# Fitting a minibinder to a ribonuclease P protein

An asparagine sits among the arginines of one helix in our target, the ribonuclease P protein component from Brachybacterium. Two helices and a loop of a 69-residue minibinder all meet at this small polar side chain.

The target sequence: MSTWSRHRLRTGDEFRAVTRRGVRSARSHVVVHLALLPEGPEAPRVGFVVSKKVGNAVVRNRVTRRMREIIRPRLTALPACSAVVVRALPGIDSQPFAQLETDLAGALDSAARKLERRNEERARPATSTAGEPSTGGPLSDEVGASTGKSER

The starting binder: MTRREKLVEAIYQVSGYNYGPGSIDTLEELKEQVDSMSDEQFEKAKGEIEFLLSIAIEDGVDFEQYFIN

In silico complex, binder last:
């Protein structure tokens, strides 16, 4: 079994890369960013951003521990070179663990499906290459036109 | 160092390891937070923080000195 160390996102540059270029999926108290970092390690990795607005340092470490417990068993389902940034939002410390697990696991699943679709579109030599490269525009939590599709 | 001062330092170090940029309290902020804890809150926080220290030690981070006892 891998230690947690192999699954840590480590540098500020990596956090910024995932946040700026990754797909995004949001719930009430978490935002998930997911990108492929092909120059990084093959093993999927995660980093956490927990604002001081969430609580004091003990509260924020507890929130991070909870999020790690939820995400760790789900990393193996992500593609090689995946990097995840999870941003905690104010109010998360009051959320029951079961609700946090549902929200975070759901956001991760949604982000993974968004990333897979984006990569399939970019891999095709299809008609879209003629002038519509994916802008990769922000996949805000309000990109809702397709959010109801069956995700299996 | 007192046990509470040790916890302040442990939180500071492990938070720098666990959080992304911009999330870390100053030592002064941490001191205020830890000083306000009851003994029961202190022991609970200590256990939580020392677990995180042990994870970082598995990563090869030199955090052995921050265990409190």
């Amino acid at each position: 079994m891998s230690t947690w160390s192999r699954h840590r996102l480590r540098t500020g540059d990596e956090f910024r890369a995932v946040t700026r270029r990754g797909v995004r999926s949001a719930r009430s108290h978490v935002v998930v960013h997911l990108a492929l970092l092909p120059e990084g390690p093959e093993a999927p990795r995660v980093g956490f951003v927990v604002s001081k607005k969430v609580g004091n340092a003990v509260v924020r470490n507890r929130v991070t521990r909870r999020m790690r417990e939820i995400i760790r068993p789900r990393l193996t389902a992500l593609p090689a070179c995946s990097a995840v940034v999870v941003r905690a939002l104010p109010g998360i410390d009051s959320q029951p663990f079961a609700q946090l697990e549902t929200d975070l696991a759901g956001a991760l699943d949604s982000a993974a499906r968004k990333l897979e679709r984006r990569n399939e579109e970019r891999a095709r030599p299809a008609t879209s290459t003629a002038g519509e490269p994916s802008t990769g525009g922000p996949l805000s939590d309000e990109v809702g036109a397709s959010t109801g599709k069956s995700e299996r | 160092m007192t046990r509470r001062e040790k916890l302040v330092e442990a939180i500071y170090q492990v938070s720098g390891y666990n959080y992304g940029p911009g999330s870390i309290d100053t030592l002064e902020e941490l001191k205020e937070q830890v000083d306000s804890m009851s003994d029961e809150q202190f022991e609970k926080a200590k256990g939580e923080i020392e677990f995180l220290l042990s994870i970082a030690i598995e990563d090869g981070v030199d955090f052995e000195q921050y265990f409190i006892n």

That asparagine is the target's N61. Each trial mutates the binder and compares it with the baseline, the best design so far. Every structure here, and every gain, loss or tie, is computed rather than measured.

## Around the target's A57 and V58

The binder's A45, in helix 3, rests against the target's V58. Does A45I favor or disfavor binding? It is predicted to disfavor it, so alanine stays. The variant has no reliable pose to inspect, but a branched side chain may be too bulky here.

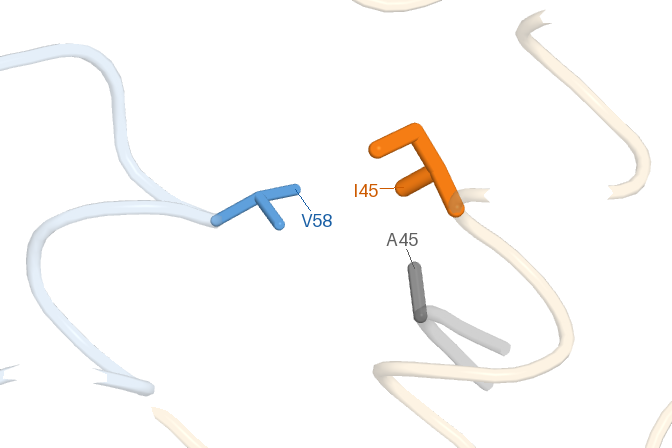
A45I beside the target's V58, with the old side chain in gray, the new one in orange and the target in blue. Here and below, any dashes link polar atoms that lie close in one sampled model; the text follows the consensus of the predictions, so the two can differ.

In binder helix 2, Q33 lies against the target's N56 and hydrogen-bonds to the backbone of A57. Does Q33F leave binding better or worse? Far worse, by prediction. No trustworthy pose emerges, though phenylalanine's inability to make that hydrogen bond is a plausible cause.

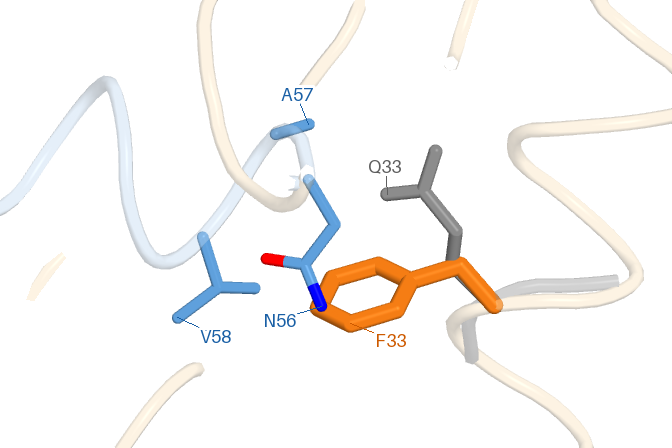
Q33F, laid onto the earlier design's pose, with target residues N56, A57 and V58.

## Along the target's arginine-rich helix

The binder's I55, in helix 3, only grazes the target's R68. Is I55E a neutral change? No, it is predicted to be highly beneficial, and it joins the baseline. E55 forms a salt bridge with R68, while the binder's Y19 loses contact with the target's V50. Giving the arginine an oppositely charged partner probably explains the gain.

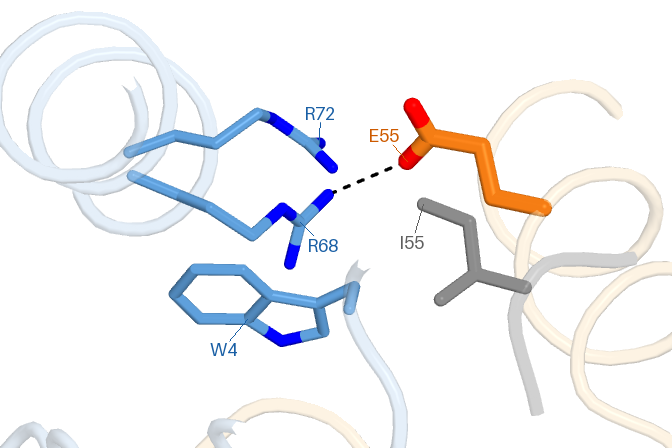
I55E with target residues W4, R68 and R72.

One turn away, the binder's L52 packs against the target's N61 and R65. Does L52Q help or hinder binding? It helps in the model, and is carried forward. Q52 keeps both contacts and adds a hydrogen bond to the N61 backbone, suggesting that an amide suits this polar surface. Elsewhere, binder I11 meets target V58, binder N18 meets target T64, and binder E48 trades its salt bridge with target R62 for packing.

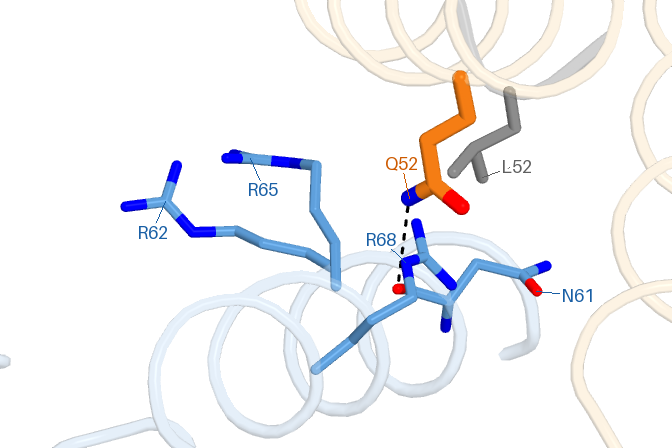
L52Q with target residues N61, R62, R65 and R68.

## The binder's loops and flanking helices

The binder's I11, in helix 1, now touches the target's V58. Is binding better or worse with I11L? Neither; predicted binding is about equal, and I11 stays. Leucine touches both A57 and V58 on the target, binder Y17 bonds to the backbone of target S5, and binder D59 pairs with target R72. The contacts do not explain why these additions bring no benefit.

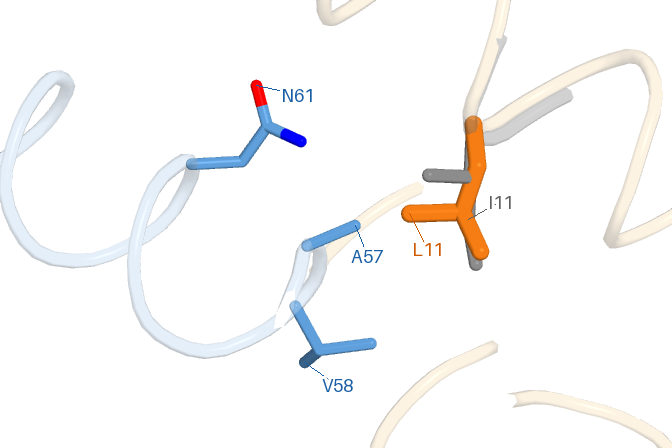
I11L with target residues A57, V58 and N61.

The binder's loop residue D25 makes salt bridges with the target's K52 and R60. Is D25H neutral for binding? No, the computed loss is large. Histidine packs against K52, A57 and R60 and hydrogen-bonds to R60 and the A57 backbone, but these contacts probably cannot replace a negative charge. The binder also loses I11's contact with target V58 and E48's bridge to target R65, although E48 gains one to R62.

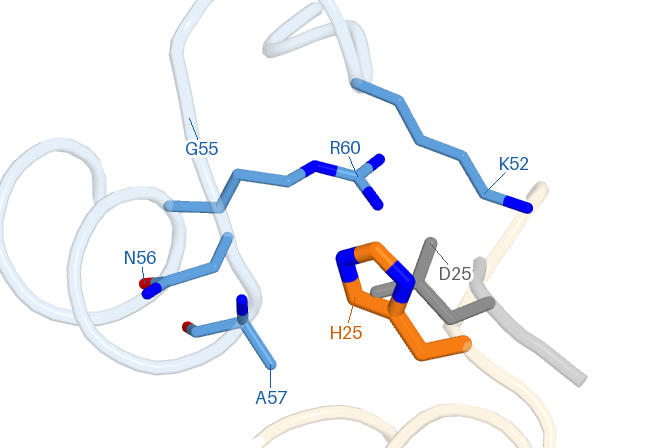
D25H with target residues K52, A57 and R60.

Back at the binder's A45, against the target's V58, does A45S favor or disfavor binding? It does neither in the prediction, so the baseline stands. Serine keeps the V58 contact, presumably because it is nearly as small as alanine.

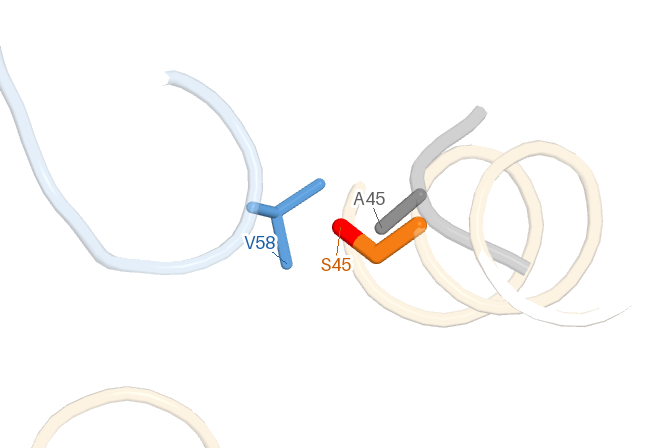
A45S beside the target's V58.

The binder's loop residue N18 hydrogen-bonds to the target's N61 and R68 and leans on T64. Does N18F make binding stronger or weaker? Much weaker, the model says. The ring settles against the target's W4 and R68, and binder I49 picks up target N61. Losing both of the amide's hydrogen bonds likely outweighs this new packing.

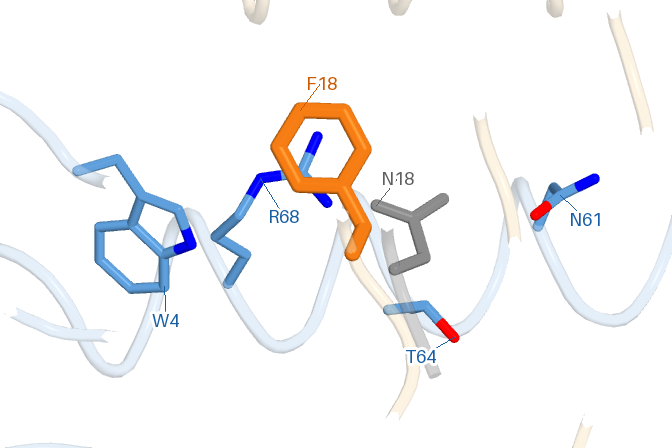
N18F with target residues W4, N61, T64 and R68.

Is A45W, which replaces the binder's methyl group against target V58 with an indole, a neutral change? No, it is predicted to be very detrimental. Tryptophan reaches the target's A57, V58 and N61, but the binder loses I11's packing with V58, E48's with R62 and Q52's bond to the N61 backbone. Together with the isoleucine and serine results, this suggests there is room for only a small residue.

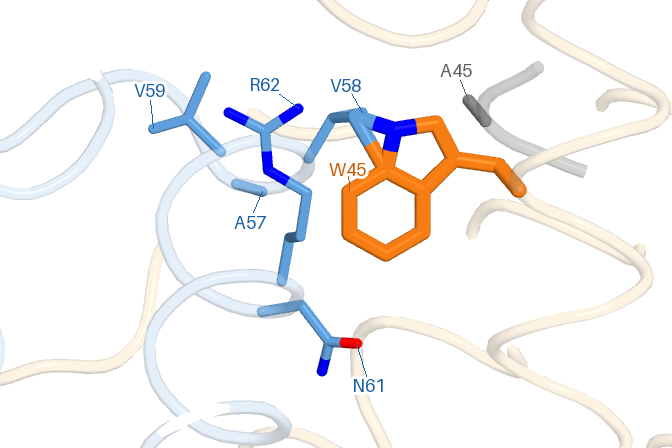
A45W with target residues A57, V58, N61 and R62.

Farther along helix 3, the binder's D59 touches the target's T3 and W4. Does D59E work for or against binding? Neither, by prediction, and D59 remains. Glutamate keeps both contacts, adding a hydrogen bond to the W4 backbone and a salt bridge with the target's R72. Such bonds may be worth little at the rim, where water competes for them.

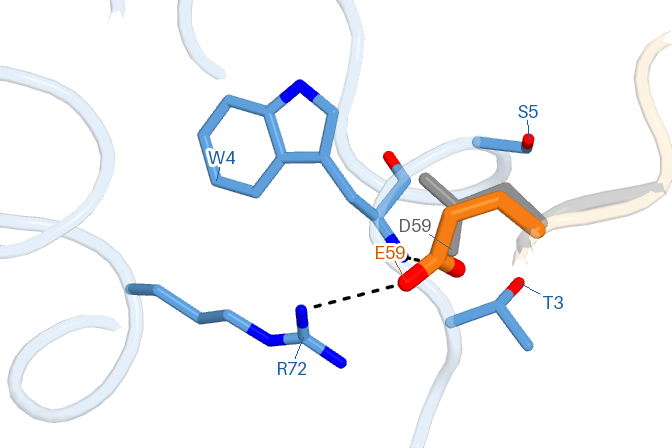
D59E with target residues T3, W4 and R72.

The binder's N18 bonds to target N61 and R68. Its loop neighbor Y19 packs against target V50, R60, N61 and T64 and bonds to the R60 and N61 backbone, while binder E55 pairs with R68. Does N18D/Y19G/E55S leave binding better or worse? Far worse, as computed. D18 keeps the target's T64 as a neighbor and forms a salt bridge with R68, but G19 and S55 hardly reach the target, and binder Q52 loses its backbone partner. Giving up the E55 bridge may contribute, though the three effects cannot be separated.

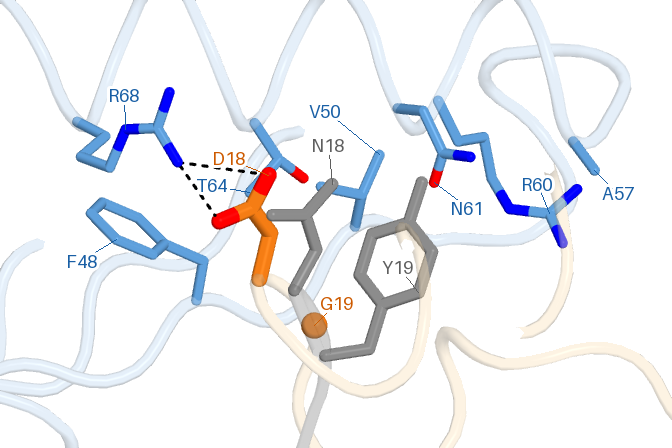
N18D/Y19G with target residues F48, V50, R60, N61, T64 and R68.

In helix 3, the binder's E48 lies against the target's R62 and forms a salt bridge with R65. Is E48Y neutral? No, predicted binding falls sharply. Tyrosine retains only the R62 contact, and the binder's I11 and Q52 lose their links to target V58 and the N61 backbone, respectively. Although binder E55 now pairs with R65, an acid between these two arginines seems to matter.

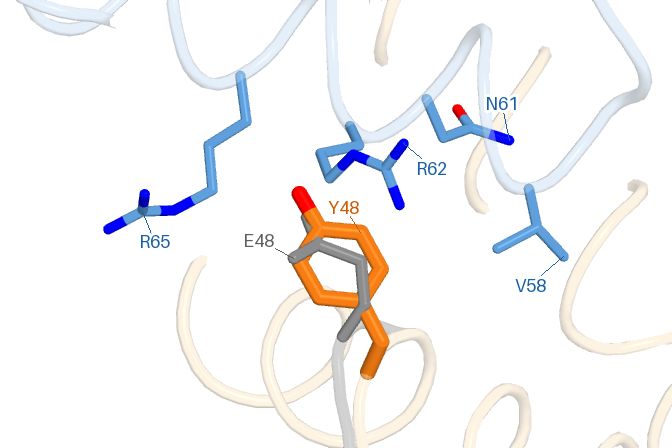
E48Y with target residues V58, N61, R62 and R65.

The binder's N18 bonds to target N61 and R68, the backbone of its loop residue S23 bonds to target R60, and its L30, in helix 2, brushes target A57. Does N18Y/S23W/L30M favor or disfavor binding? It strongly disfavors it in the model. Y18 lies against target W4 and R68, W23 skims V50 and R60, and M30 packs against A57. The binder's I11, E48 and Q52 each lose a contact. The resemblance to N18F makes position 18 a suspect, without clearing the others.

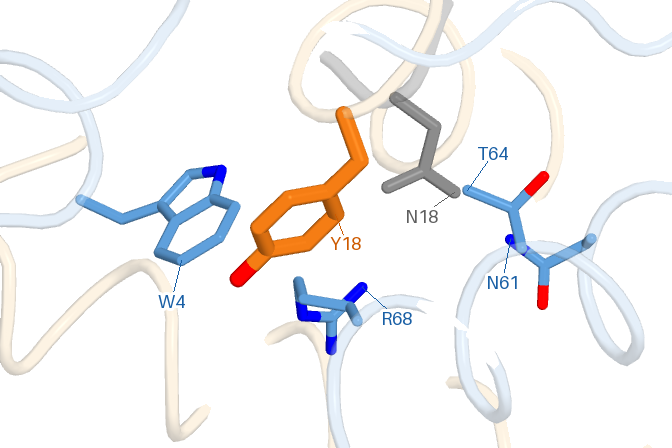
N18Y with target residues W4, N61, T64 and R68.

## Binder helices 1 and 2

In binder helix 1, I11 touches target V58, V14 grazes target N61, and Y17 rests on target W4 and R8, bonding to R8 through its own backbone. Is binding better or worse with I11L/V14E/Y17W? It is predicted to be far worse, with no dependable pose to show why. Since I11L alone is neutral, the trouble probably lies with V14E, Y17W or the combination.

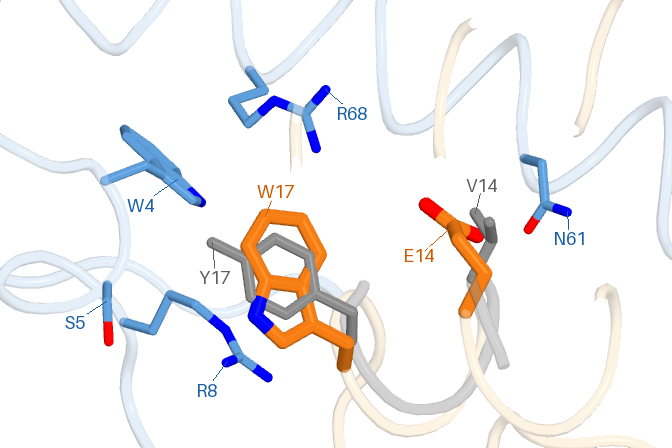
V14E/Y17W with target residues W4, R8 and N61.

The binder's Q33 still contacts the target's N56 and the backbone of A57. Is Q33S a neutral change? No, it carries a large predicted penalty. Serine makes no lasting contact with the target. It can form hydrogen bonds, unlike phenylalanine, so this position appears to need glutamine's reach as well as its polarity.

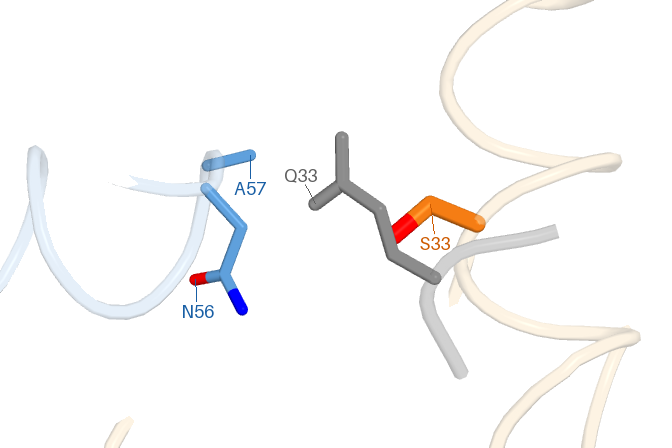
Q33S with target residues N56 and A57.

## Around the target's R60 and N61

In the binder's loop, I24 skims the target's K52 and R60 while D25 forms salt bridges with both; in helix 3, I49 just reaches target N61. Does I24S/D25T/I49M help or hinder binding? It hinders it in the prediction. S24 grazes K52, T25 hydrogen-bonds to R60 and M49 packs against N61. Binder V14 also gains contact with N61, while binder Q52 loses its packing there and S23 its bond to R60. As with D25H, the missing charge is a plausible cause, though it is not isolated here.

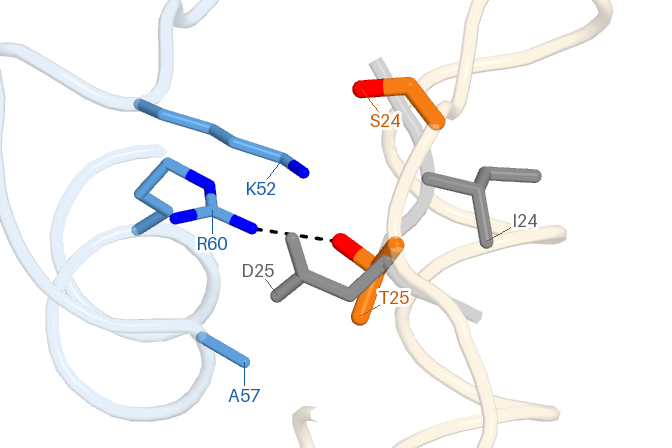
I24S/D25T with target residues K52, A57 and R60.

Does N18W, replacing the binder amide that links target N61 and R68 and touches T64, leave binding better or worse? Far worse, by computation. Like the other aromatics, tryptophan lies against target W4 and R68 without either hydrogen bond. Binder I49 gains target N61, and binder I11 loses target V58. A larger ring apparently cannot make up for the missing bonds.

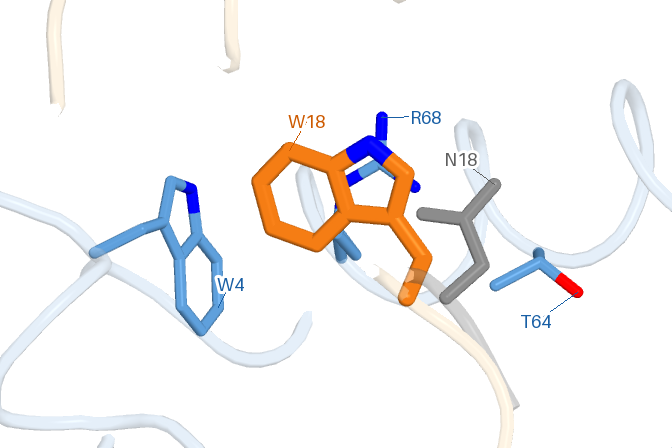
N18W, with the old binder laid onto the new pose, beside target residues W4, T64 and R68.

The binder's N18, Y19 and S23 together make hydrogen bonds to the target's R60, N61 and R68 and cover V50 and T64. Is N18V/Y19I/S23N neutral? No, it is expected to weaken binding greatly. The pose is too uncertain to read contacts from. Losing the N18 amide would fit the earlier trials, but any of the three could contribute.

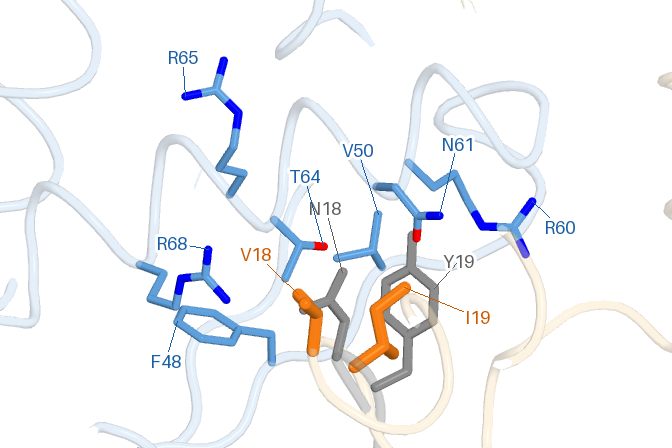
N18V/Y19I with target residues V50, R60, N61, T64 and R68.

The binder's Y19 spreads across target V50, R60, N61 and T64, its S23 backbone bonds to R60, and its K44, in helix 3, has no stable partner. Does Y19P/S23K/K44D favor or disfavor binding? It is predicted to favor it, and all three enter the baseline. P19 rests on target R8, K23 brushes target K52, and D44 forms a salt bridge with target R62. Binder E48 also pairs with R62, while binder V14 and P21 gain packing with target N61 and V49, respectively. The charge reversal beside R62 is an appealing explanation, but a reshaped loop could matter too, and no mutation can be credited alone.

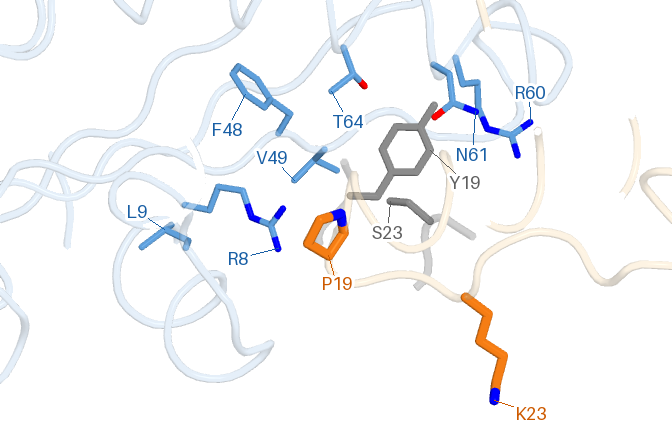
Y19P/S23K with target residues R8, V49, R60, N61 and T64.

## The whole interface

The best design overall carries Y19P/S23K/K44D/L52Q/I55E. It has a confidently modelled interface and is predicted to bind far better than the start.

Its sequence: MTRREKLVEAIYQVSGYNPGPGKIDTLEELKEQVDSMSDEQFEDAKGEIEFQLSEAIEDGVDFEQYFIN

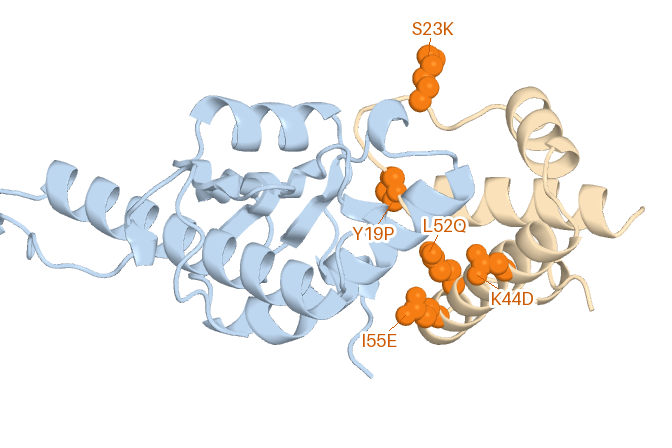
The final complex, with the target in pale blue, the binder in pale orange and side chains that differ from the start as orange spheres.

The predictions favor acidic side chains placed opposite this target's positive charges. The binder's D25 pairs with target K52 and R60, E48 with R62 and R65, and E55 with R68. Binder D44 fits the pattern, though it is tested only in combination. An extra salt bridge at the rim, from binder position 59, brings no clear gain.

They also favor amides at three binder positions: N18 to bond with target N61 and R68, Q33 to reach the target's A57 backbone, and Q52 to reach its N61 backbone. Binder position 45, against target V58, does best with something small, alanine or serine, while position 11 accepts isoleucine or leucine. The binder's Y19, despite its many contacts, is replaceable in at least one combination.

What the predictions advise against in the binder is bulk at 45, aromatic rings in place of the polar residues at 18, 25, 33 and 48, and a short side chain at 33. On this surface, added packing does not appear to repay the loss of a well-placed charge or amide.